# Side-chain replacements in a minibinder against AllS

The target was the HTH-type transcriptional activator AllS from Pseudomonadota.

Target sequence: MASWEGMQEFTAVADCGSFTRAARRLGISIAQVSRQVGQLEERLGARLLYRTTRQLSLTEAGELYLAHCRQLLESLADASRRCRNCRLRRRDN

Starting binder sequence: SSKEREARDEMEALFYGGGIEEYLDEHPEKGKELEKIVNEILQKREFTLERIRRLKELLREMGVLEKEPEIAKLMDKAERILENQ

Computed backbone of the complex, before any changes:
């Protein structure tokens, strides 16, 4: 079953390069970010992040998934702008 | 246990990804020992009281517990979990 859960958390971690900064940006706990990313990886059956004490980087699967996540988030943002512009343009009164 | 898994998830988030890189750079010898213990806990699933106590000692000596409250809380949490098992 496809799920959106963990997408925002994963994208934030990838963008910030840090679980701590991602958690701060999203306004949730570090534990919750880690859990959501881990659950996403379990559902996909693949690691998205290569993690060591010194590095946080994307795996090949992570790069692919991130590109899709960014396109989806951008499409949602564009749809929101279109809806707002449609309301304004369609005013008859 | 589920509490143990949650603690390991927090450890991964706080210790991996460069979160403590500056402390590792400032303390090369202690940092190497710290990296070994973190990997034993997270990669080899060796979540033991001995390892947690040694990790906590290293973090204190490196000034991490004083400067990073979330890590200090995690270390106390992990120790409590293991003492109650």
């Amino acid at each position: 079953m496809a799920s959106w859960e963990g997408m925002q958390e994963f994208t934030a971690v990838a963008d910030c390069g840090s679980f701590t900064r991602a958690a701060r940006r999203l306004g949730i706990s570090i534990a919750q970010v880690s859990r959501q990313v881990g659950q996403l990886e379990e559902r996909l059956g693949a690691r998205l992040l290569y993690r060591t004490t010194r590095q946080l980087s994307l795996t090949e699967a992570g790069e692919l998934y991130l590109a899709h996540c960014r396109q989806l988030l951008e499409s949602l943002a564009d749809a929101s702008r279109r809806c707002r512009n449609c309301r304004l343009r369609r005013r008859d009164n | 246990s589920s509490k143990e898994r949650e603690a390991r998830d927090e450890m991964e988030a706080l210790f991996y990804g460069g979160g403590i890189e500056e402390y590792l750079d400032e303390h090369p010898e202690k940092g190497k020992e710290l990296e070994k213990i973190v990997n034993e806990i997270l990669q080899k699933r060796e979540f033991t009281l001995e390892r947690i106590r040694r990790l906590k000692e290293l973090l204190r000596e490196m000034g991490v517990l004083e400067k990073e409250p979330e890590i200090a809380k995690l270390m106390d949490k992990a120790e409590r979990i293991l003492e109650n098992q």

All structures and changes in binding described here were predicted by a computer model, not measured.

1. The starting binder served as the first template, the design on which replacements were made, and received E10->R, A13->L and L24->M. In helix 1, E10 had grazed target A31 and A13 had rested against target F19 and I30; in helix 2, L24 had leaned on target R54. This design came out behind in the prediction and was dropped. It could not be placed reliably on the target. Leucine may have crowded the hydrophobic patch that alanine fitted, but the replacements were not tested separately.

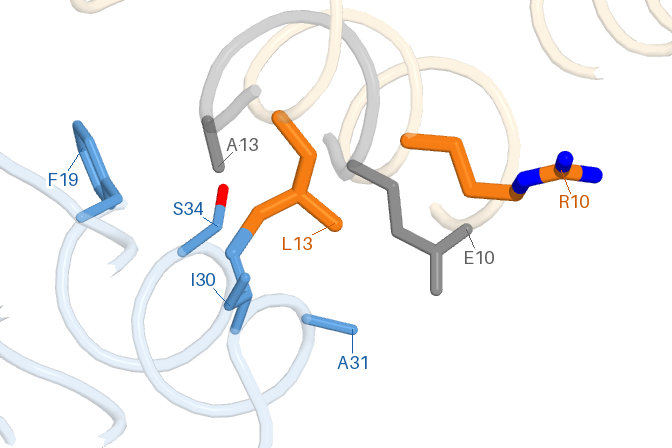
A13->L and E10->R beside target F19, I30, A31 and S34, with old side chains in gray, new ones in orange and target residues in blue. In every panel, a dashed line is a polar contact in that particular model; the discussion ignores those that don't recur across predictions.

2. The next design combined A13->G, Y16->D and E35->V. A13 had touched target F19 and I30, Y16 had lain along target loop residues R51, T52 and T53, and E35 in helix 3 had hydrogen-bonded to target T53 and paired with target R54. Predicted binding was far weaker, and the template stayed. No dependable binding position emerged, plausibly because a methyl group, an aromatic ring and a salt-bridging carboxylate all left the interface together.

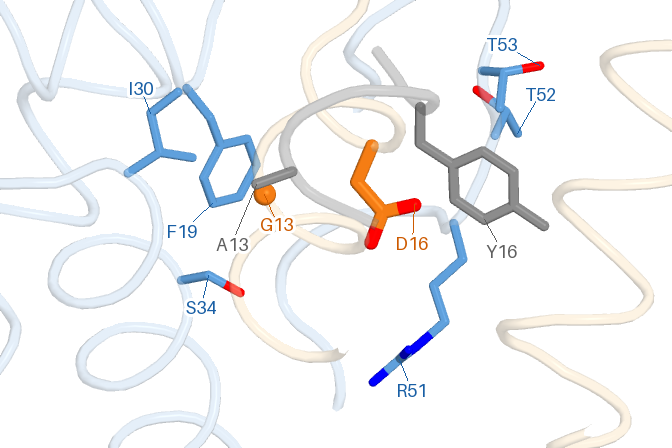
Y16->D and A13->G with target F19, I30, S34, R51, T52 and T53.

3. E12->D, L14->K and V38->P were made together. E12 had formed salt bridges with target R47 and R51, L14 had contacted target I30, and V38 had sat against target T53. The result, a much poorer predicted binder, was discarded. Its placement was uncertain, but proline tends to disrupt helices and may have distorted helix 3, while lysine is an unlikely partner for a hydrophobic isoleucine.

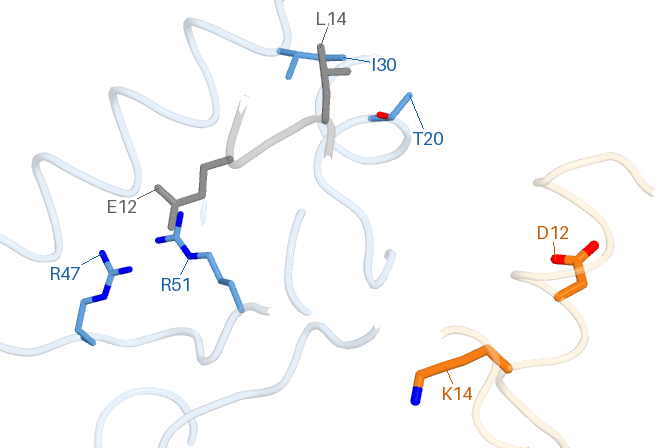
E12->D and L14->K, overlaid on the template's pose, with target T20, I30, R47 and R51.

4. E21->Q removed a charge from a helix 2 residue that had only brushed target R54. The replacement was predicted to be tolerated, with no real change, and was not adopted. Glutamine kept the same light touch, and binder E70 gained a contact with target I30. The charge at position 21 apparently contributed little in this template.

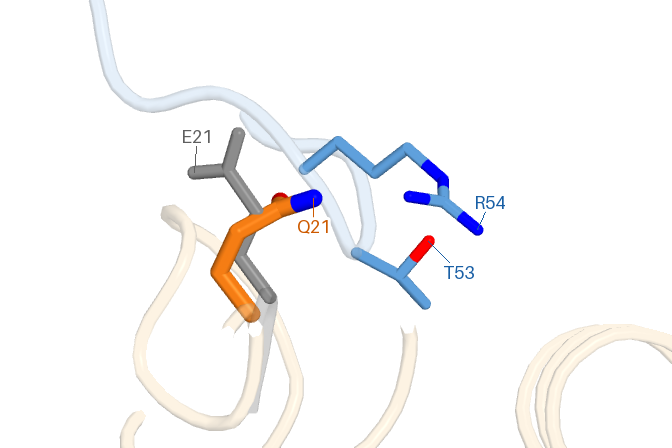
E21->Q beside target T53 and R54.

5. E21->A, L24->W and E35->D all lay around target R54, which E21 had brushed, L24 had pressed against and E35 had held in a salt bridge. E35 had also hydrogen-bonded to target T53. This design came out ahead in the prediction and became the template. The binder shifted: W24 covered target T53 and R54 and hydrogen-bonded to the T53 backbone, while D35 kept the bond to T53 without the salt bridge. Binder I20 and L34 closed on that threonine too, and binder G17 gained a backbone bond to target F19, although D9 and E12 lost their links to target S34 and R51, respectively. Fuller enclosure of target T53 may explain the gain, which cannot be assigned to one replacement.

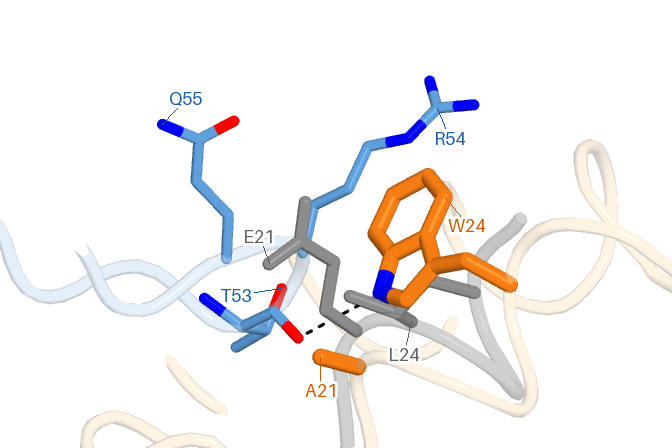
L24->W and E21->A with target T53, R54 and Q55, the old binder overlaid on the new pose.

6. E10->S, F15->Y and D25->E changed residues that had made glancing contacts: E10 with target I30, F15 with target T52 and T53, and D25 with target R54. The set was expected to hurt badly and was left behind. No reliable complex was obtained, and such faint original contacts do not explain so large a loss.

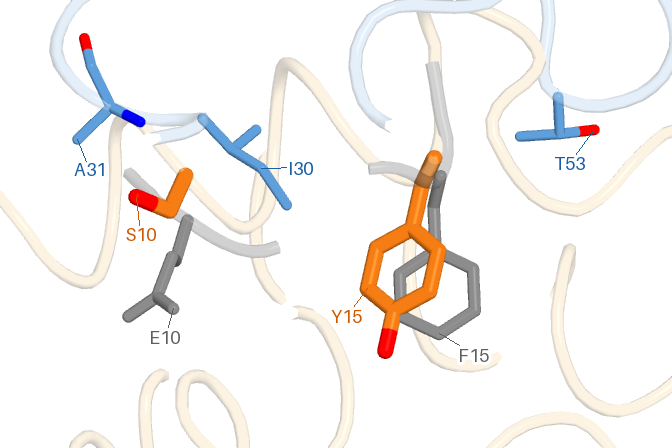
F15->Y and E10->S near target I30, A31 and T53.

7. Y16->H, L34->S and V38->Y altered side chains that had all met target T53, with Y16 also spanning target R51 and T52. Predicted binding was much weaker, so the template was kept. The model could not settle on a placement. Histidine and serine may have left the threonine less well covered, while tyrosine may have been too bulky for position 38.

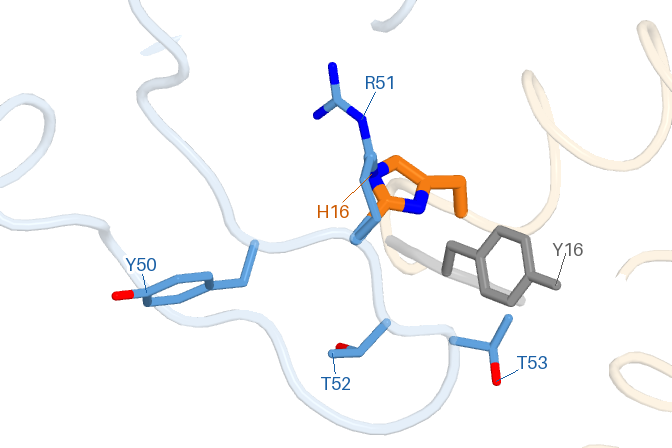
Y16->H alongside target Y50, R51, T52 and T53.

8. D9->E, A21->E and D35->E each introduced glutamate. D9 had lacked a steady partner, A21 had skimmed target T53, R54 and Q55, and D35 had hydrogen-bonded to target T53. The design fell far behind in the prediction and was set aside. It had no trustworthy bound position. Positions 21 and 35 had returned to their starting residues, so the arrangement around binder W24 may have needed shorter side chains there, though D9->E could also have contributed.

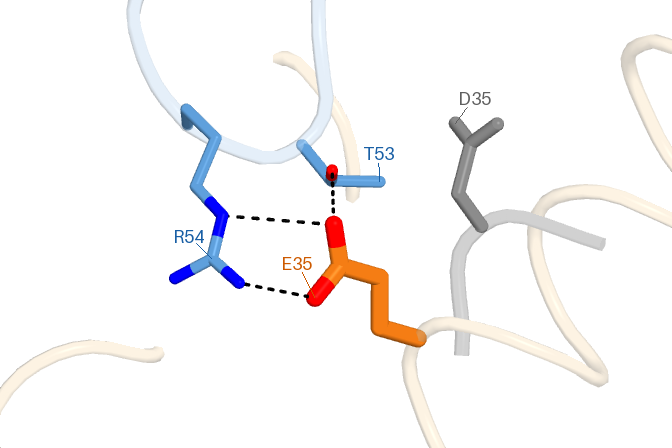
D35->E next to target T53 and R54.

9. Next came A13->I, F15->L and V38->S. A13 had contacted target I30, F15 had grazed target T52 and T53, and V38 had rested on target T53. The design came out about level in the prediction, leaving the template in place. I13 reached target F19, I30 and S34, and L15 remained peripheral, while binder S38 and D35 sat more loosely against target T53. Added contact in one area may have offset a loss in the other.

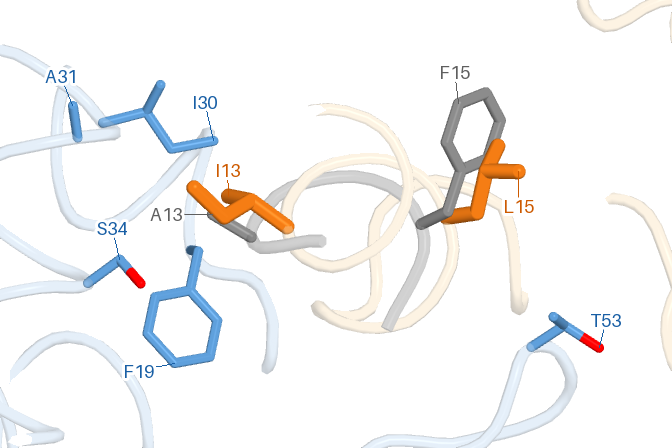
A13->I and F15->L with target F19, I30, A31, S34 and T53.

10. I20->L moved a methyl branch in a helix 2 residue that had touched target T53. This design was a better predicted binder and took over as the template. L20 still touched the threonine, and the changes appeared elsewhere. Binder D9 met target A31 and regained its backbone hydrogen bond to target S34, while binder R5 approached the like-charged target R35. Binder W24 lost its hold on target T53, and binder G17 its bond to target F19. Leucine's shape perhaps let helix 1 seat more favorably.

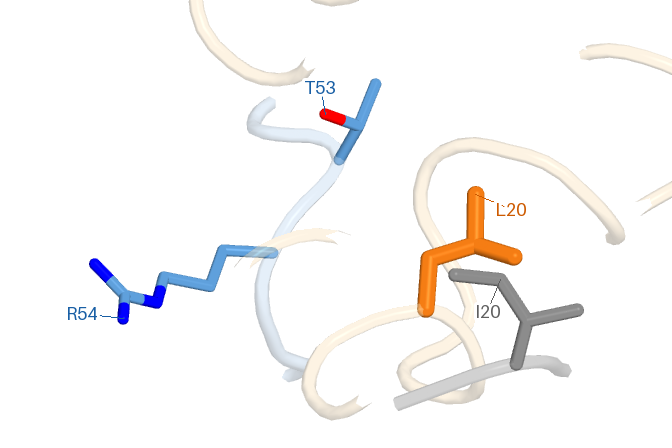
I20->L beside target T53 and R54.

11. This design carried G17->A, L34->I and N39->M. Binder G17, in the loop after helix 1, had lightly touched target G17, S18, F19 and L56; L34 had contacted target T53, and N39 had grazed target R51. The combination was predicted to be very damaging and was not kept. Its placement was unreliable. The loop may have needed glycine's small size or backbone freedom, though either helix 3 replacement could share the blame.

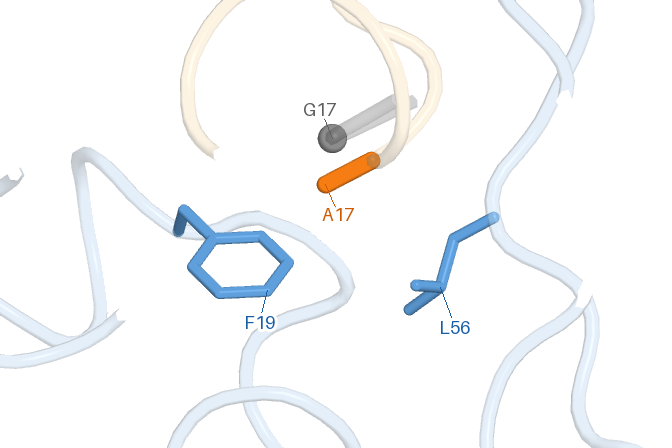
Binder G17->A near target F19 and L56.

12. A13->I was now made alone, where alanine had nestled against target F19 and I30. Predicted binding was weaker, and the template retained alanine. I13 contacted target I30 and S34 but no longer F19. Binder D9 lost target A31 and S34, while binder G17 and W24 recovered their earlier bonds. The branched side chain seemingly undid the seating that had accompanied I20->L. A replacement tolerated in one combination, as in design 9, need not transfer to another.

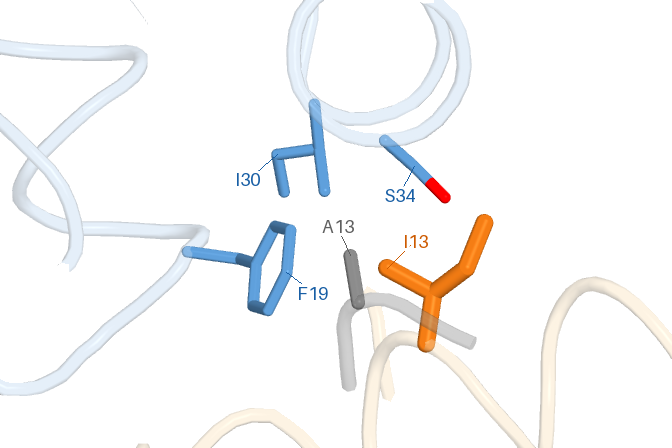
A13->I with target F19, I30 and S34.

13. Y16->F, V38->F and E70->D followed. Y16 had stretched along target R51, T52 and T53, V38 had met target T53, and E70 in helix 5 had brushed target T20 and I30. The design came out far behind in the prediction and was dropped. F16 kept the loop contacts and added target F19, but F38 scarcely reached target T53, D70 had no steady partner, and binder Q43 lost a hydrogen bond to target R47. An aromatic ring may have fitted poorly at position 38, although with new bonds forming elsewhere, the contacts do not account for the size of the loss.

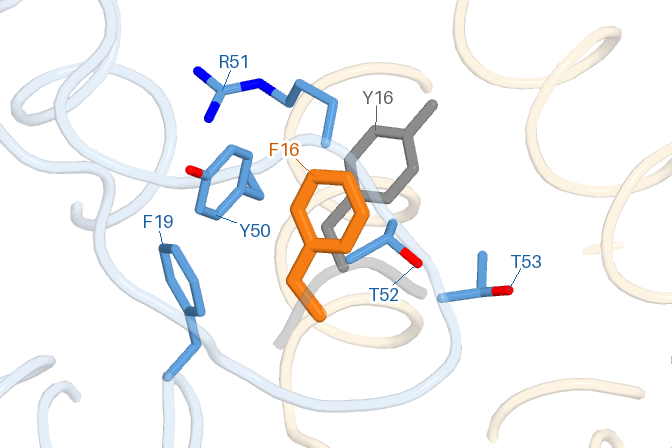
Y16->F among target F19, Y50, R51, T52 and T53.

14. E12->M, Q43->E and R45->G redistributed charge. E12 had formed a salt bridge with target R51, Q43 in helix 3 had hydrogen-bonded to target R47, and loop residue R45 had made no lasting contact. Together they were predicted to be advantageous, and this design became the template. M12 lay against target S34, while E43 formed salt bridges with both target R47 and R51. Helix 3 may have offered a better position for an acid facing these arginines, and removing R45 may have eased repulsion from a basic surface, but neither effect was isolated.

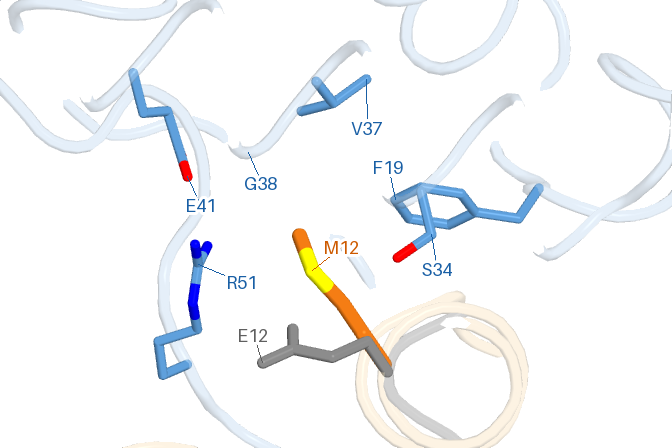
E12->M with target F19, S34, V37, G38, E41 and R51.

15. G19->F, L20->M and A21->Y changed the entry to helix 2. G19 had skimmed target R54, L20 had touched target T53, and A21 had lain against target R54 with a hydrogen bond between their backbones. This was a far poorer predicted binder, so the template stood. Y21 kept the backbone bond without the close packing, M20 only brushed the target loop, and the new phenylalanine grazed target S18. Binder D9 and M12 also lost packing, although E70 paired with target R24. The added bulk probably disturbed the fit as far away as helix 1.

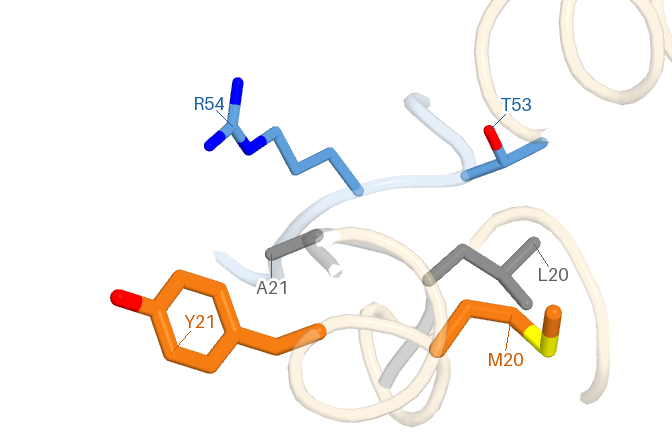
A21->Y and L20->M beside target T53 and R54.

16. L20->E, L34->I and E70->H were combined. Both leucines had bordered target T53, and E70 had just reached target T20. The replacements were expected to hurt severely and were not carried forward. No convincing complex was predicted. Burying a carboxylate at position 20 could have been costly, and L34->I, shared with design 11, was another possible cause.

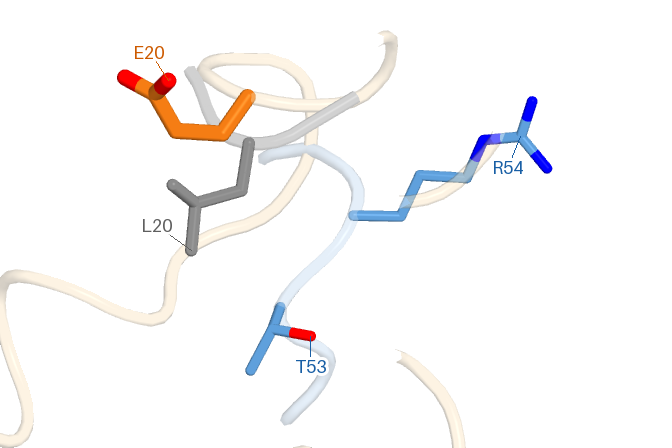
L20->E, overlaid on the template's pose, with target T53 and R54.

17. Another design introduced A13->F, D35->E and N39->H. A13 had fitted against target F19 and I30, D35 had hydrogen-bonded to both the side chain and backbone of target T53, and N39 had bonded to the backbone of target R51. Predicted binding was far weaker, and the template was unchanged. The binder's position was uncertain. Phenylalanine may have overfilled the space at position 13, and the other replacements may have misaligned short-range hydrogen bonds.

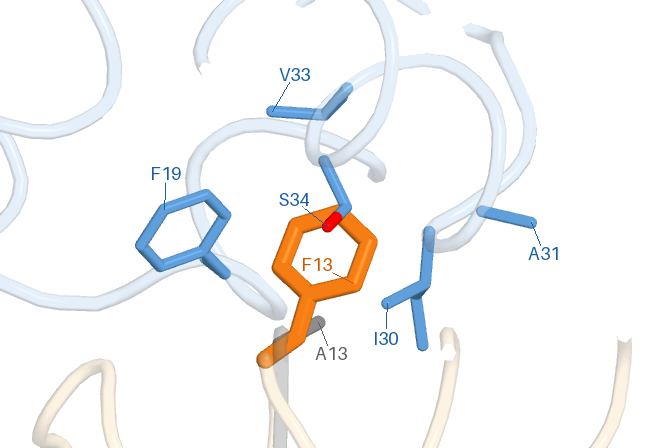
A13->F near target F19, I30, A31, V33 and S34.

18. E6->R, L20->F and V38->G were made together. E6 in helix 1 had grazed target A31, while L20 and V38 had both contacted target T53. The design came out far behind in the prediction and was discarded. F20 stayed against target T53 and made backbone bonds with target T53 and R54, but G38 had no steady contact. Binder F15 and Y16 gained contacts, whereas M12 left target S34, and A13 and L14 left target I30. The binder may have tipped toward the target loop at the expense of the hydrophobic patch.

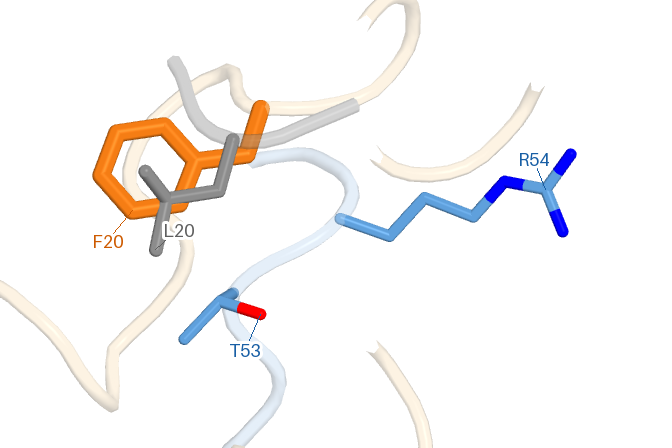
L20->F next to target T53 and R54.

The best design overall was design 14, a far better predicted binder than the start, with a confidently modelled interface. It carried E21->A, L24->W and E35->D from design 5, I20->L from design 10, and its own E12->M, Q43->E and R45->G.

Final binder sequence: SSKEREARDEMMALFYGGGLAEYWDEHPEKGKELDKIVNEILEKGEFTLERIRRLKELLREMGVLEKEPEIAKLMDKAERILENQ

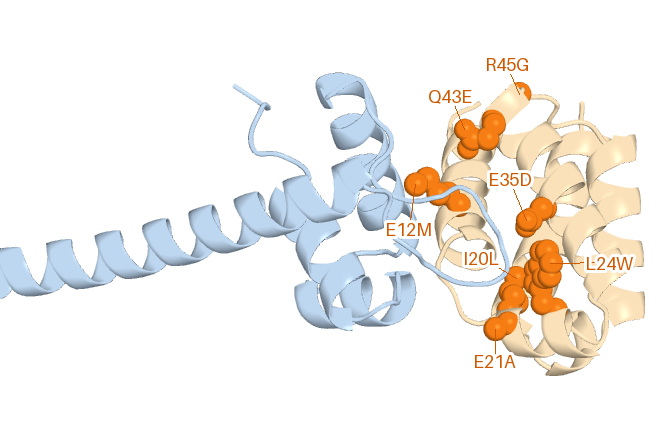
The final complex, with the target in pale blue, the binder in pale orange and side chains that differ from the start as orange spheres.

The predictions favored a binder that enclosed the target loop from R51 to R54, especially T53. Binder Y16 supplied an aromatic face, L20, L34 and V38 supplied medium-sized aliphatic surfaces, and the short polar D35 and N39 provided hydrogen bonds. Target R54 was met by small A21, broad W24 and acidic D25. Other target arginines also found acidic partners: R47 and R51 paired with binder E43, and R35 with binder D9. Along helix 1, the favored arrangement put a small A13 against target F19 and I30, with binder E10 and L14 also on I30 and M12 on target S34.

The predictions generally disfavored a larger residue at binder position 13. They also disfavored designs that replaced Y16, G17 or L34, lengthened D35, put aromatic bulk or charge at positions 20 and 21, or placed proline, glycine or an aromatic ring at position 38. Those warnings came from combined replacements, so they apply less surely to any one position.